Substitutions in a minibinder against a bacterial UspA domain

The binder covers an exposed strand near the C-terminus of its target, a bacterial UspA domain-containing protein, along with the helices and loops on either side. Such a surface offers backbone groups for strand pairing, hydrophobic side chains to pack against, and a polar rim.

The target sequence is: MINQAKYQNILLCTDYSKDAEMAFVHAYDQANKYKAKLHIMNVIPSVNPCKVQISEKSMSKKKSDKTDEHHSLQELGALKKVYNKRCIDLPNYEFVIKIGSPDVKIIRYSQKNNIDMIILGTAGRHETKRLTYVRTAANVSKYANCQVITIGNPKY

The starting binder, 66 residues long, is: DYYYVIVHYKDGLAEVRNEIPESESLEDWKRYFEEQGFDVLSAEERIEPVARGLARVGYYFLRKRQ

Structure prediction before any mutation:
């Protein structure tokens, strides 16, 4: 039988897409099987990415941080609305919002939190962002120090 | 609906070849997907370069039943 100590921290990266639903089902099953902590993460882009460059010229990061903080709280609520009831039977789970580049935030979080398995989708919410999500999965798979499971839909 | 799933296993090729106990196999993953309501249309394992060296990588093409 599978060693229960093998996976202690499992990270699901979700964007609420159809691929993310299959990813969640697998993540839930694995977390329950290994009695692992399930980390459920959504990474959102910084509000006004060009603002970082403008902020260097004229605007304070303080305004950008407050806007990102408000956006994070809203997205945390949305993440819980979708997943919290579905996780109630798990022994340990946590919701996480990160702001920035998905691949960077996923890899960094995985290292800091001793993630043993990362599960993510490649389709994204919008067709126009498909290449960005494919690149995220490729970079996470290349640079993560743990098992990575990528789920996609070949229609795209 | 069709899905592809790519699994980069935790251990590098040296670890897989030498001492990795209870390595997940293609048959284990195929059975898992079938239990989850998918037909496994193809399954293939490759060795791929990653930053940490070489990784065992499984490629699964699935069709959801119904």
């Amino acid at each position: 039988m599978i060693n229960q100590a093998k996976y202690q921290n499992i990270l699901l990266c979700t964007d609420y897409s159809k691929d993310a639903e299959m990813a969640f089902v697998h993540a839930y099953d694995q977390a329950n099987k290994y009695k692992a902590k399930l980390h459920i993460m959504n990474v959102i882009p910084s509000v006004n990415p060009c603002k970082v460059q403008i902020s260097e010229k004229s605007m304070s990061k303080k305004k950008s941080d407050k806007t990102d903080e408000h956006h994070s709280l809203q997205e945390l609520g949305a993440l819980k609305k979708v997943y919290n009831k579905r996780c109630i039977d798990l022994p340990n789970y946590e919701f996480v919002i990160k702001i920035g580049s998905p691949d960077v935030k996923i890899i960094r979080y995985s290292q800091k939190n001793n993630i043993d398995m990362i599960i993510l989708g490649t389709a994204g919410r919008h067709e126009t962002k498909r290449l960005t999500y494919v690149r995220t999965a490729a970079n996470v798979s290349k640079y993560a120090n743990c098992q990575v499971i990528t789920i996609g839909n070949p229609k795209y | 609906d069709y899905y592809y799933v790519i699994v980069h296993y935790k251990d590098g090729l040296a670890e897989v070849r030498n001492e990795i106990p209870e390595s997940e196999s293609l048959e284990d993953w195929k059975r898992y997907f079938e239990e989850q309501g998918f037909d496994v249309l193809s399954a293939e394992e490759r060795i791929e370069p990653v930053a940490r060296g070489l990784a065992r990588v499984g490629y699964y093409f699935l069709r959801k039943r119904q």

The binder's first strand pairs with the target's, with Tyr4, Ile6 and His8 making backbone hydrogen bonds to target Gly152, Thr150 and Val148. Beside them, the binder's aromatic side chains cover target Met22 and His26. All structures and outcomes here are computed, and none has been checked by experiment. Each round modifies the current lead, the best design so far, and is judged against it.

Round 1 tries R52N, replacing a loop arginine that hydrogen bonds to the backbone of target Ala144. When this substitution is modeled, the complex is destabilized, and the starting design remains the lead. The variant cannot be placed reliably on the target, so its contacts are unknown. Asparagine may lack the reach or positive charge that suits this position.

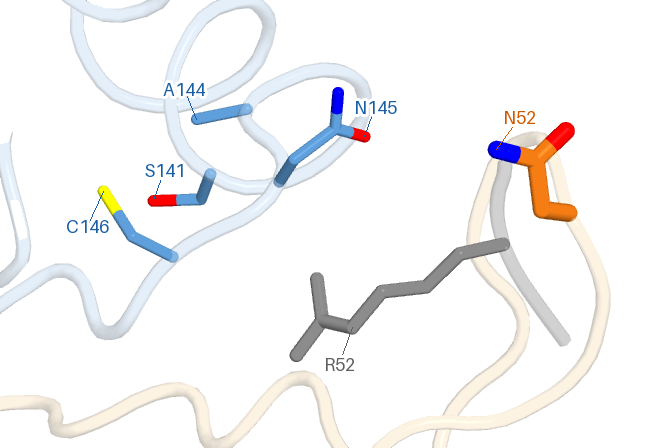
R52N near target Ser141, Ala144, Asn145 and Cys146, with the old side chain in gray, the new one in orange and target residues in blue. These views use one predicted model apiece and draw its polar contacts as dashes; the description keeps to bonds found in a majority of the models.

Round 2 combines D1E, Y9N and E19N. Binder Asp1 forms a salt bridge with target Lys18, Tyr9 grazes target Gln147, and Glu19 has no lasting contact. Swapping in all three is predicted to make a far stronger binder, which becomes the current lead. Asn9 now hydrogen bonds to target Gln147, while Glu1 only brushes target Lys18 and Asn19 has no stable partner. Binder Lys10 shifts from target Gln147 to Asn145 and bonds to the backbone of Ser141 and Ala144. A compact amide at position 9 may let this region settle, though no substitution can be credited alone.

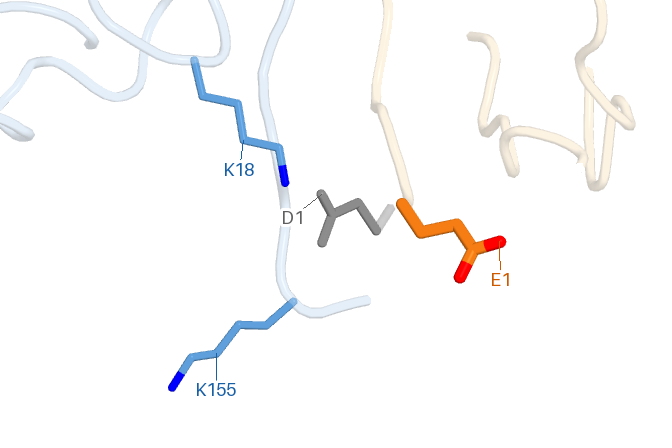
D1E with target Lys18 and Lys155.

Round 3 tests K10R, Q36L and A51S. Binder Lys10 bonds to the backbone of target Ser141, Ala144 and Cys146, Gln36 just reaches target Asp29 from the helix, and Ala51 pairs its loop backbone with target Lys142. After these substitutions, the predicted affinity is lower, and they are dropped. Arg10 lacks the bond to target Cys146, Leu36 skims target Val25, and Ser51 adds a bond to the target's Lys142 backbone. A new hydrogen bond does not guarantee a net gain.

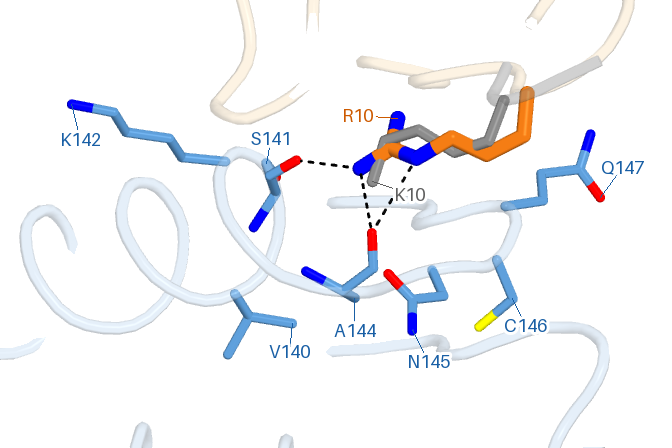
K10R beside target Ser141, Ala144, Cys146 and their neighbors.

Round 4 makes N9R, V50T and A51E. Binder Asn9 bonds to target Gln147, while Val50 and Ala51 rest against target Lys142. Should these be adopted, the target is expected to be held far more weakly, so the lead stays. No dependable bound structure emerges. Larger, charged residues at positions 9 and 51 may crowd the interface, and threonine makes a nonpolar contact more polar.

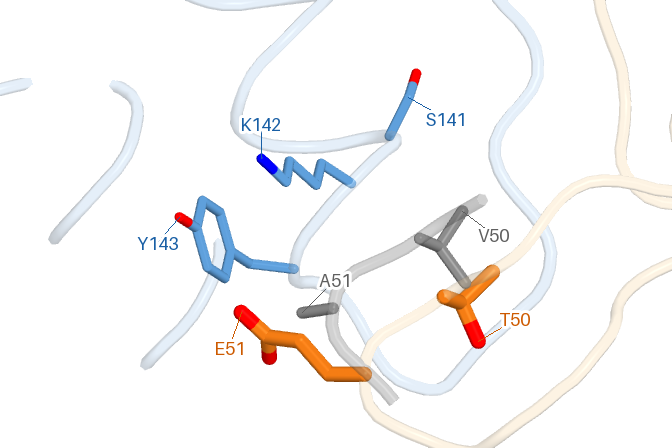
A51E and V50T, overlaid on the lead's pose, with target Ser141, Lys142 and Tyr143.

Round 5 brings in R52Y, F61Y and L62M. Binder Phe61, in the third strand, lies against target Pro154, while Arg52 and Leu62 lightly touch target Asn145 and Met22, respectively. The computed effect on binding is strongly unfavorable, and the set is discarded. The variant's placement is too uncertain to show which change is responsible.

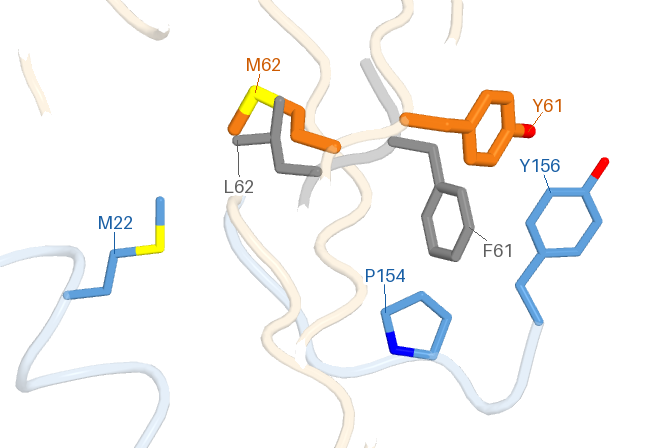
F61Y and L62M, overlaid on the lead's pose, with target Met22, Pro154 and Tyr156.

Round 6 tries E22A, I47T and R52D. Binder Glu22 bonds through its backbone to target Lys6, Ile47 has no regular contact, and Arg52 grazes target Asn145. When the set is modeled, the complex is greatly destabilized, and the lead is unchanged. Reversing the charge at position 52 is one possible cause, but there is no reliable structure to support it.

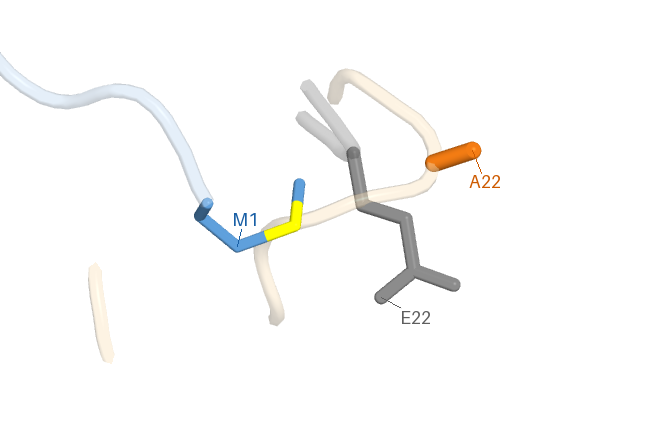
E22A, overlaid on the lead's pose, with target Met1.

Round 7 tests E24Q. This loop glutamate forms a salt bridge with target Lys6 and a hydrogen bond with target Tyr7. Swapping in glutamine is predicted to give a stronger binder, and it becomes the current lead. Gln24 bonds to both Tyr7 and Gln147 of the target. Nearby, binder Arg17 gains a backbone pairing with target Asn145 and Asn19 engages target Asp116, although Glu22 releases target Lys6. An amide can both donate and accept hydrogen bonds, which may seat the loop well enough to outweigh the lost salt bridge.

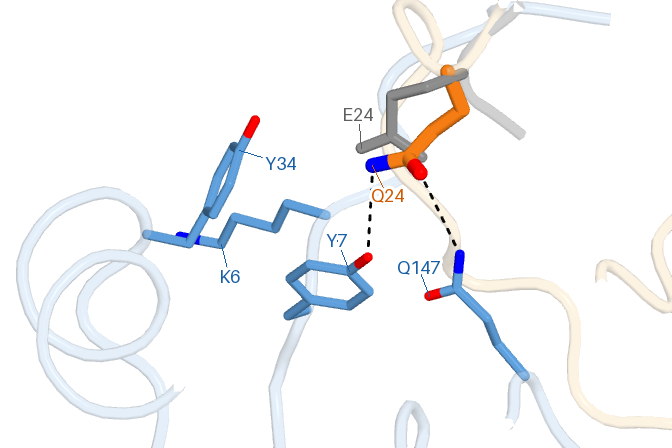
E24Q with target Lys6, Tyr7, Tyr34 and Gln147.

Round 8 combines K10N, E22H and R52K. Binder Lys10 bonds to the backbone of target Ser141 and Ala144, Glu22 now has no steady partner, and Arg52 bonds to target Asn145. After these changes, the computed affinity is much lower, and none is kept. Asn10 preserves the lysine's contacts, His22 stays unengaged, and Lys52 only brushes target Asn145. Binder Val16 and Arg17 lose their hold on target Asn145 and Asn114, respectively, so the cost may be partly indirect.

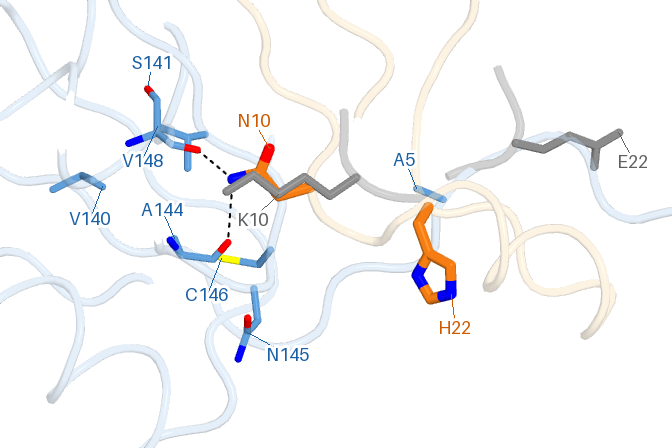
K10N and E22H with target residues including Ala5, Ser141, Ala144 and Cys146.

Round 9 makes V16F, Q24N and R52Y. Binder Val16 and Arg52 both contact target Asn145, and Gln24 links target Tyr7 and Gln147. Should these be adopted, the predicted hold on the target will be far weaker, so the lead stands. Phe16 still meets target Asn145, but Asn24 loses both bonds and Tyr52 merely skims target Tyr143. Binder Arg17 and Pro21 also lose contacts. Asparagine, one methylene shorter than glutamine, may be unable to span the gap at position 24.

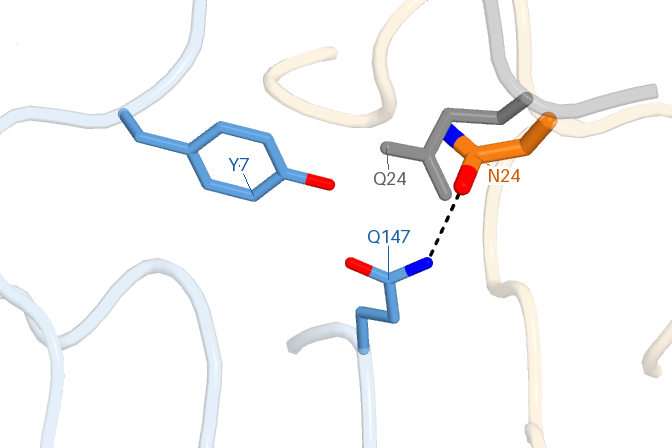
Q24N with target Tyr7 and Gln147.

Round 10 tries F61D, at a phenylalanine that now only grazes target Pro154. The modeled effect is strongly unfavorable, and phenylalanine stays. No convincing bound arrangement is found. So light a contact hardly explains the loss, which suggests that the ring supports the binder's own fold, or that aspartate, charged and a poor strand former, disrupts it.

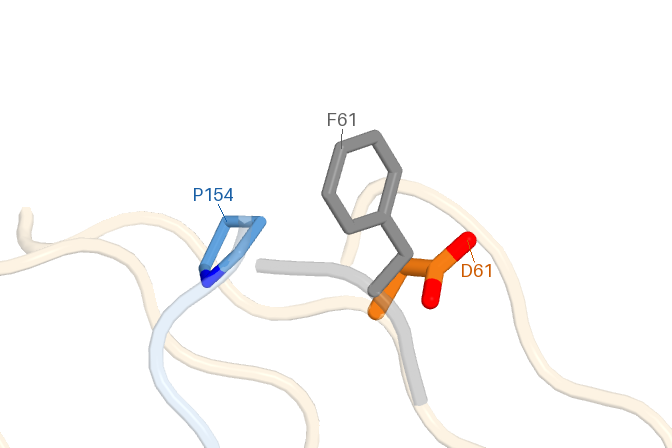
F61D, overlaid on the lead's pose, with target Pro154.

Round 11 tests P21R. This loop proline nestles against target Lys6, Tyr7 and Tyr34. When arginine is modeled there, the complex is destabilized, so proline is retained. Arg21 finds no stable partner, and binder Arg17 and Ile20 lose contacts too. Proline probably both stiffens the loop and gives the tyrosines a compact nonpolar surface.

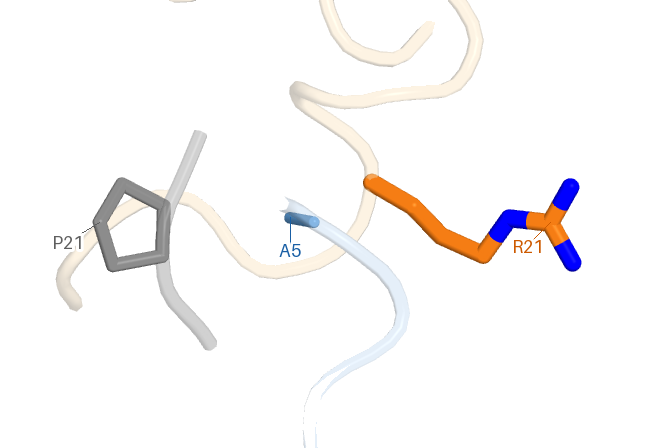
P21R near target Ala5, with the previous binder overlaid on the new pose.

Round 12 makes K10R alone, at the loop lysine that bonds to the backbone of target Ser141 and Ala144. Swapping in arginine is predicted to leave a weaker binder, and it is not kept. Arg10 retains those bonds and adds one to target Cys146, while binder Arg17 loses its bond to target Asn114. The bulkier guanidinium group may disturb the neighboring loop.

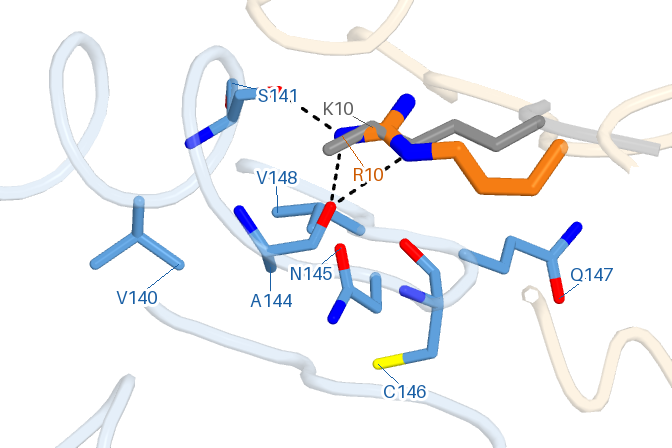
K10R with target Val140, Ser141 and Ala144 through Val148.

Round 13 tries R52K alone, at the arginine bonded to target Asn145. After the substitution, the predicted affinity is about the same, and the lead keeps arginine. Lys52 scarcely reaches target Asn145, while binder Ala51 gains packing against target Lys142. A long, positive side chain may matter more than that particular bond. This also points toward K10N, E22H or the combination as the source of the loss in round 8.

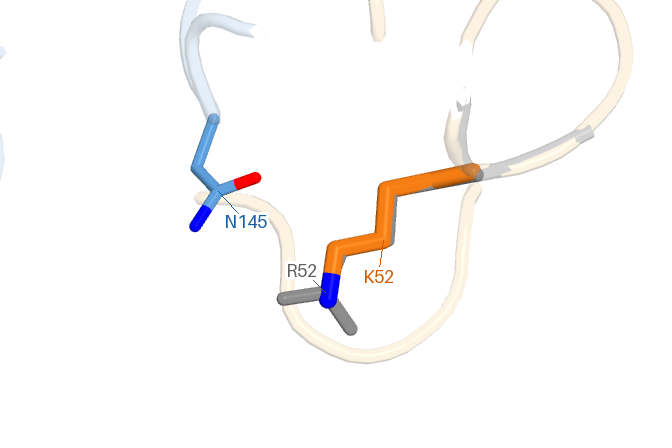
R52K with target Asn145.

Round 14 tests E15D, shortening a loop glutamate at the fringe of target Asn145. Should it be adopted, the target is expected to be held about equally tightly, so the lead is unchanged. Asp15 keeps the same charge and glancing contact, which probably explains the tie.

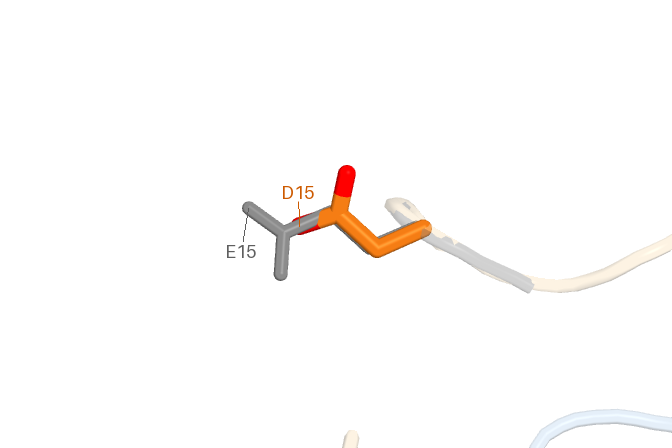
E15D, with no target residue close enough to be drawn.

Round 15 makes E22R, at a loop position with no lasting target contact. The computed effect is unfavorable, and glutamate stays. Arg22 gains packing against target Gln4, so the contacts do not explain the result. Positive charge near target Lys6 is a possible cause.

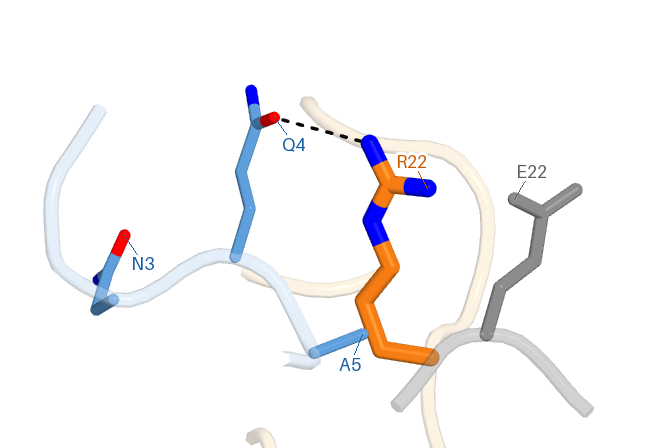
E22R with target Asn3, Gln4 and Ala5.

Round 16 combines Y2H, H8K and Y32W. Binder Tyr2 brushes target Asn153 and Pro154, His8 pairs with target Val148 and leans on Ser141, and the helical Tyr32 bonds to target His26 and Asp29. When these are modeled, the complex is severely destabilized, and they are rejected. The new contacts cannot be determined. Tryptophan lacks tyrosine's hydroxyl, and lysine may fit poorly beside the paired strands, but their effects are not separated.

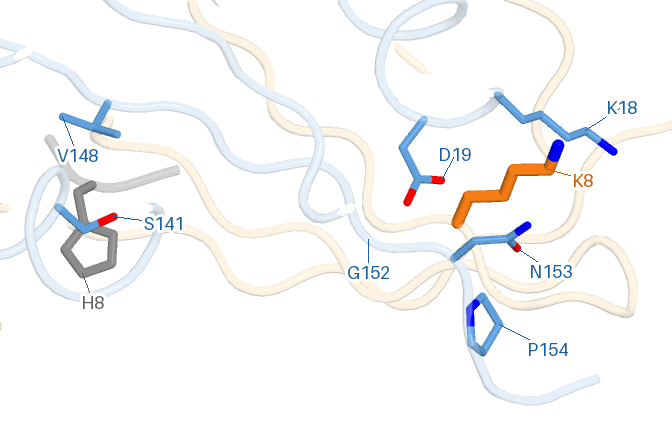
H8K, overlaid on the lead's pose, with target residues including Ser141 and Val148.

Round 17 tries N19E, Q24N and R52D. Binder Asn19 bonds to target Tyr7 and Asp116, Gln24 to target Tyr7 and Gln147, and Arg52 to target Asn145. Swapping these in is predicted to leave a far weaker binder, so the lead remains. The variant has no well-defined position on the target. Glu19 might repel target Asp116, and the other substitutions both shorten hydrogen bonding side chains.

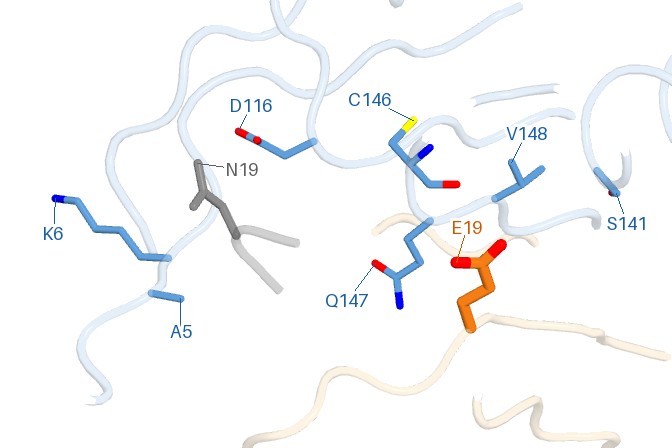
N19E, overlaid on the lead's pose, with target residues including Lys6, Asp116 and Gln147.

Round 18 tests R17E, N19Q and I20L. Binder Arg17 forms a salt bridge with target Asp116 and bonds to Asn114 and Asn145, Asn19 holds target Tyr7 and Asp116, and Ile20 rests on target Gln147. After these substitutions, the modeled affinity is far lower, and they are dropped. None of the new residues keeps a steady contact, and binder Val16 leaves target Asn145. Repulsion between binder Glu17 and target Asp116 plausibly helps lift the loop away.

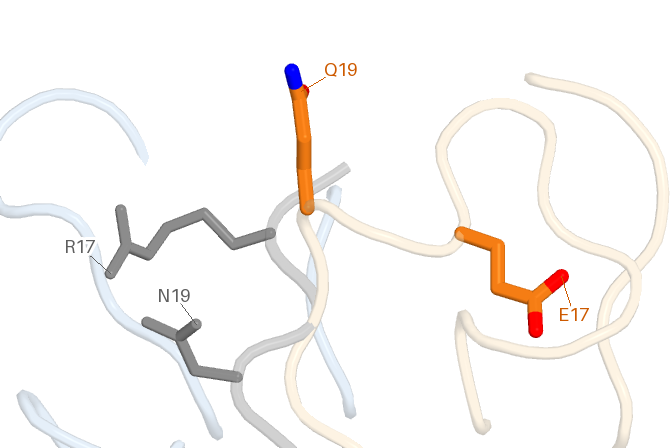
R17E and N19Q, with the previous binder overlaid on the new pose and no target residue close enough to be drawn.

Round 19 makes E22Q, at the loop glutamate that lacks a steady partner. Should it be adopted, the predicted hold on the target will be about the same, so the lead is kept. Gln22 grazes target Tyr7. Binder Arg17 and Asn19 lose some contacts while Lys10, Pro21 and Gln24 gain others, and these shifts may cancel out.

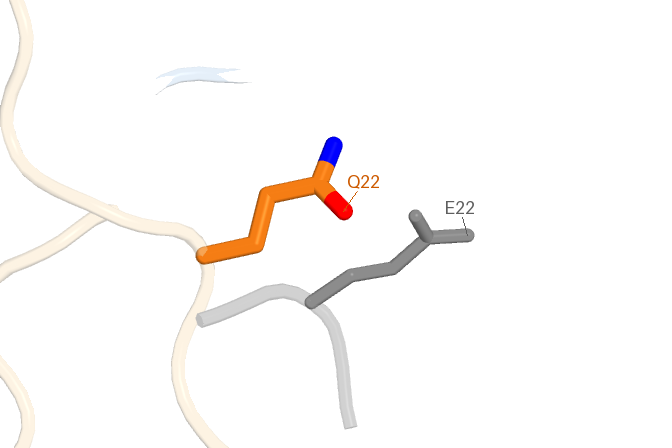
E22Q, with the previous binder overlaid on the new pose and no target residue near enough to show.

The best design overall is the lead from round 7. It carries D1E, Y9N, E19N and E24Q, has a confidently modeled interface, and is predicted to bind far better than the start.

Its sequence is: EYYYVIVHNKDGLAEVRNNIPESQSLEDWKRYFEEQGFDVLSAEERIEPVARGLARVGYYFLRKRQ

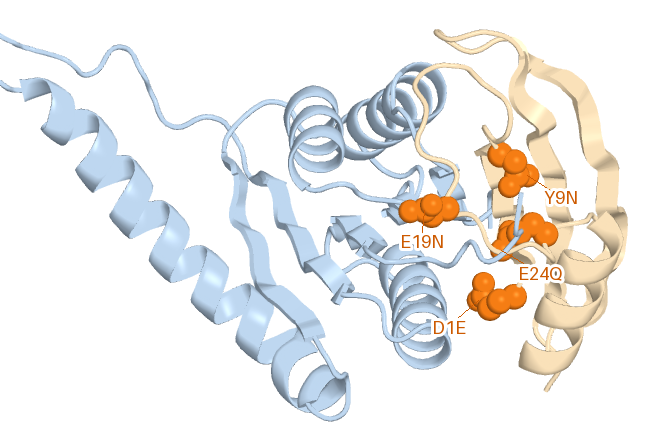
The final complex, with the target in pale blue, the binder in pale orange and the side chains that differ from the start as orange spheres.

Against this target, the predictions favor a binder that pairs its backbone with the exposed strand through positions 4, 6 and 8. Alongside, hydrophobic Tyr3, Val5, Val7, Trp29 and Phe38 cover target Met22, His26, Ile149 and Ile151, and Tyr32 bonds to target His26 and Asp29. The binder's small Val50 and Ala51 sit against target Lys142.

At the polar rim, they favor binder amides, with Asn9 and Gln24 facing target Gln147 and Asn19 joining Arg17 at target Asp116, though only Gln24 is tested alone. They also favor keeping the binder's Lys10, Pro21 and Phe61, with arginine or lysine at position 52. Aspartate at 15 and glutamine at 22 are tolerated. They disfavor arginine at 10, 21 or 22, asparagine at 52 and aspartate at 61. Less certainly, since the evidence comes from combined substitutions, they argue against shortening Gln24 or placing acidic side chains opposite target Asp116.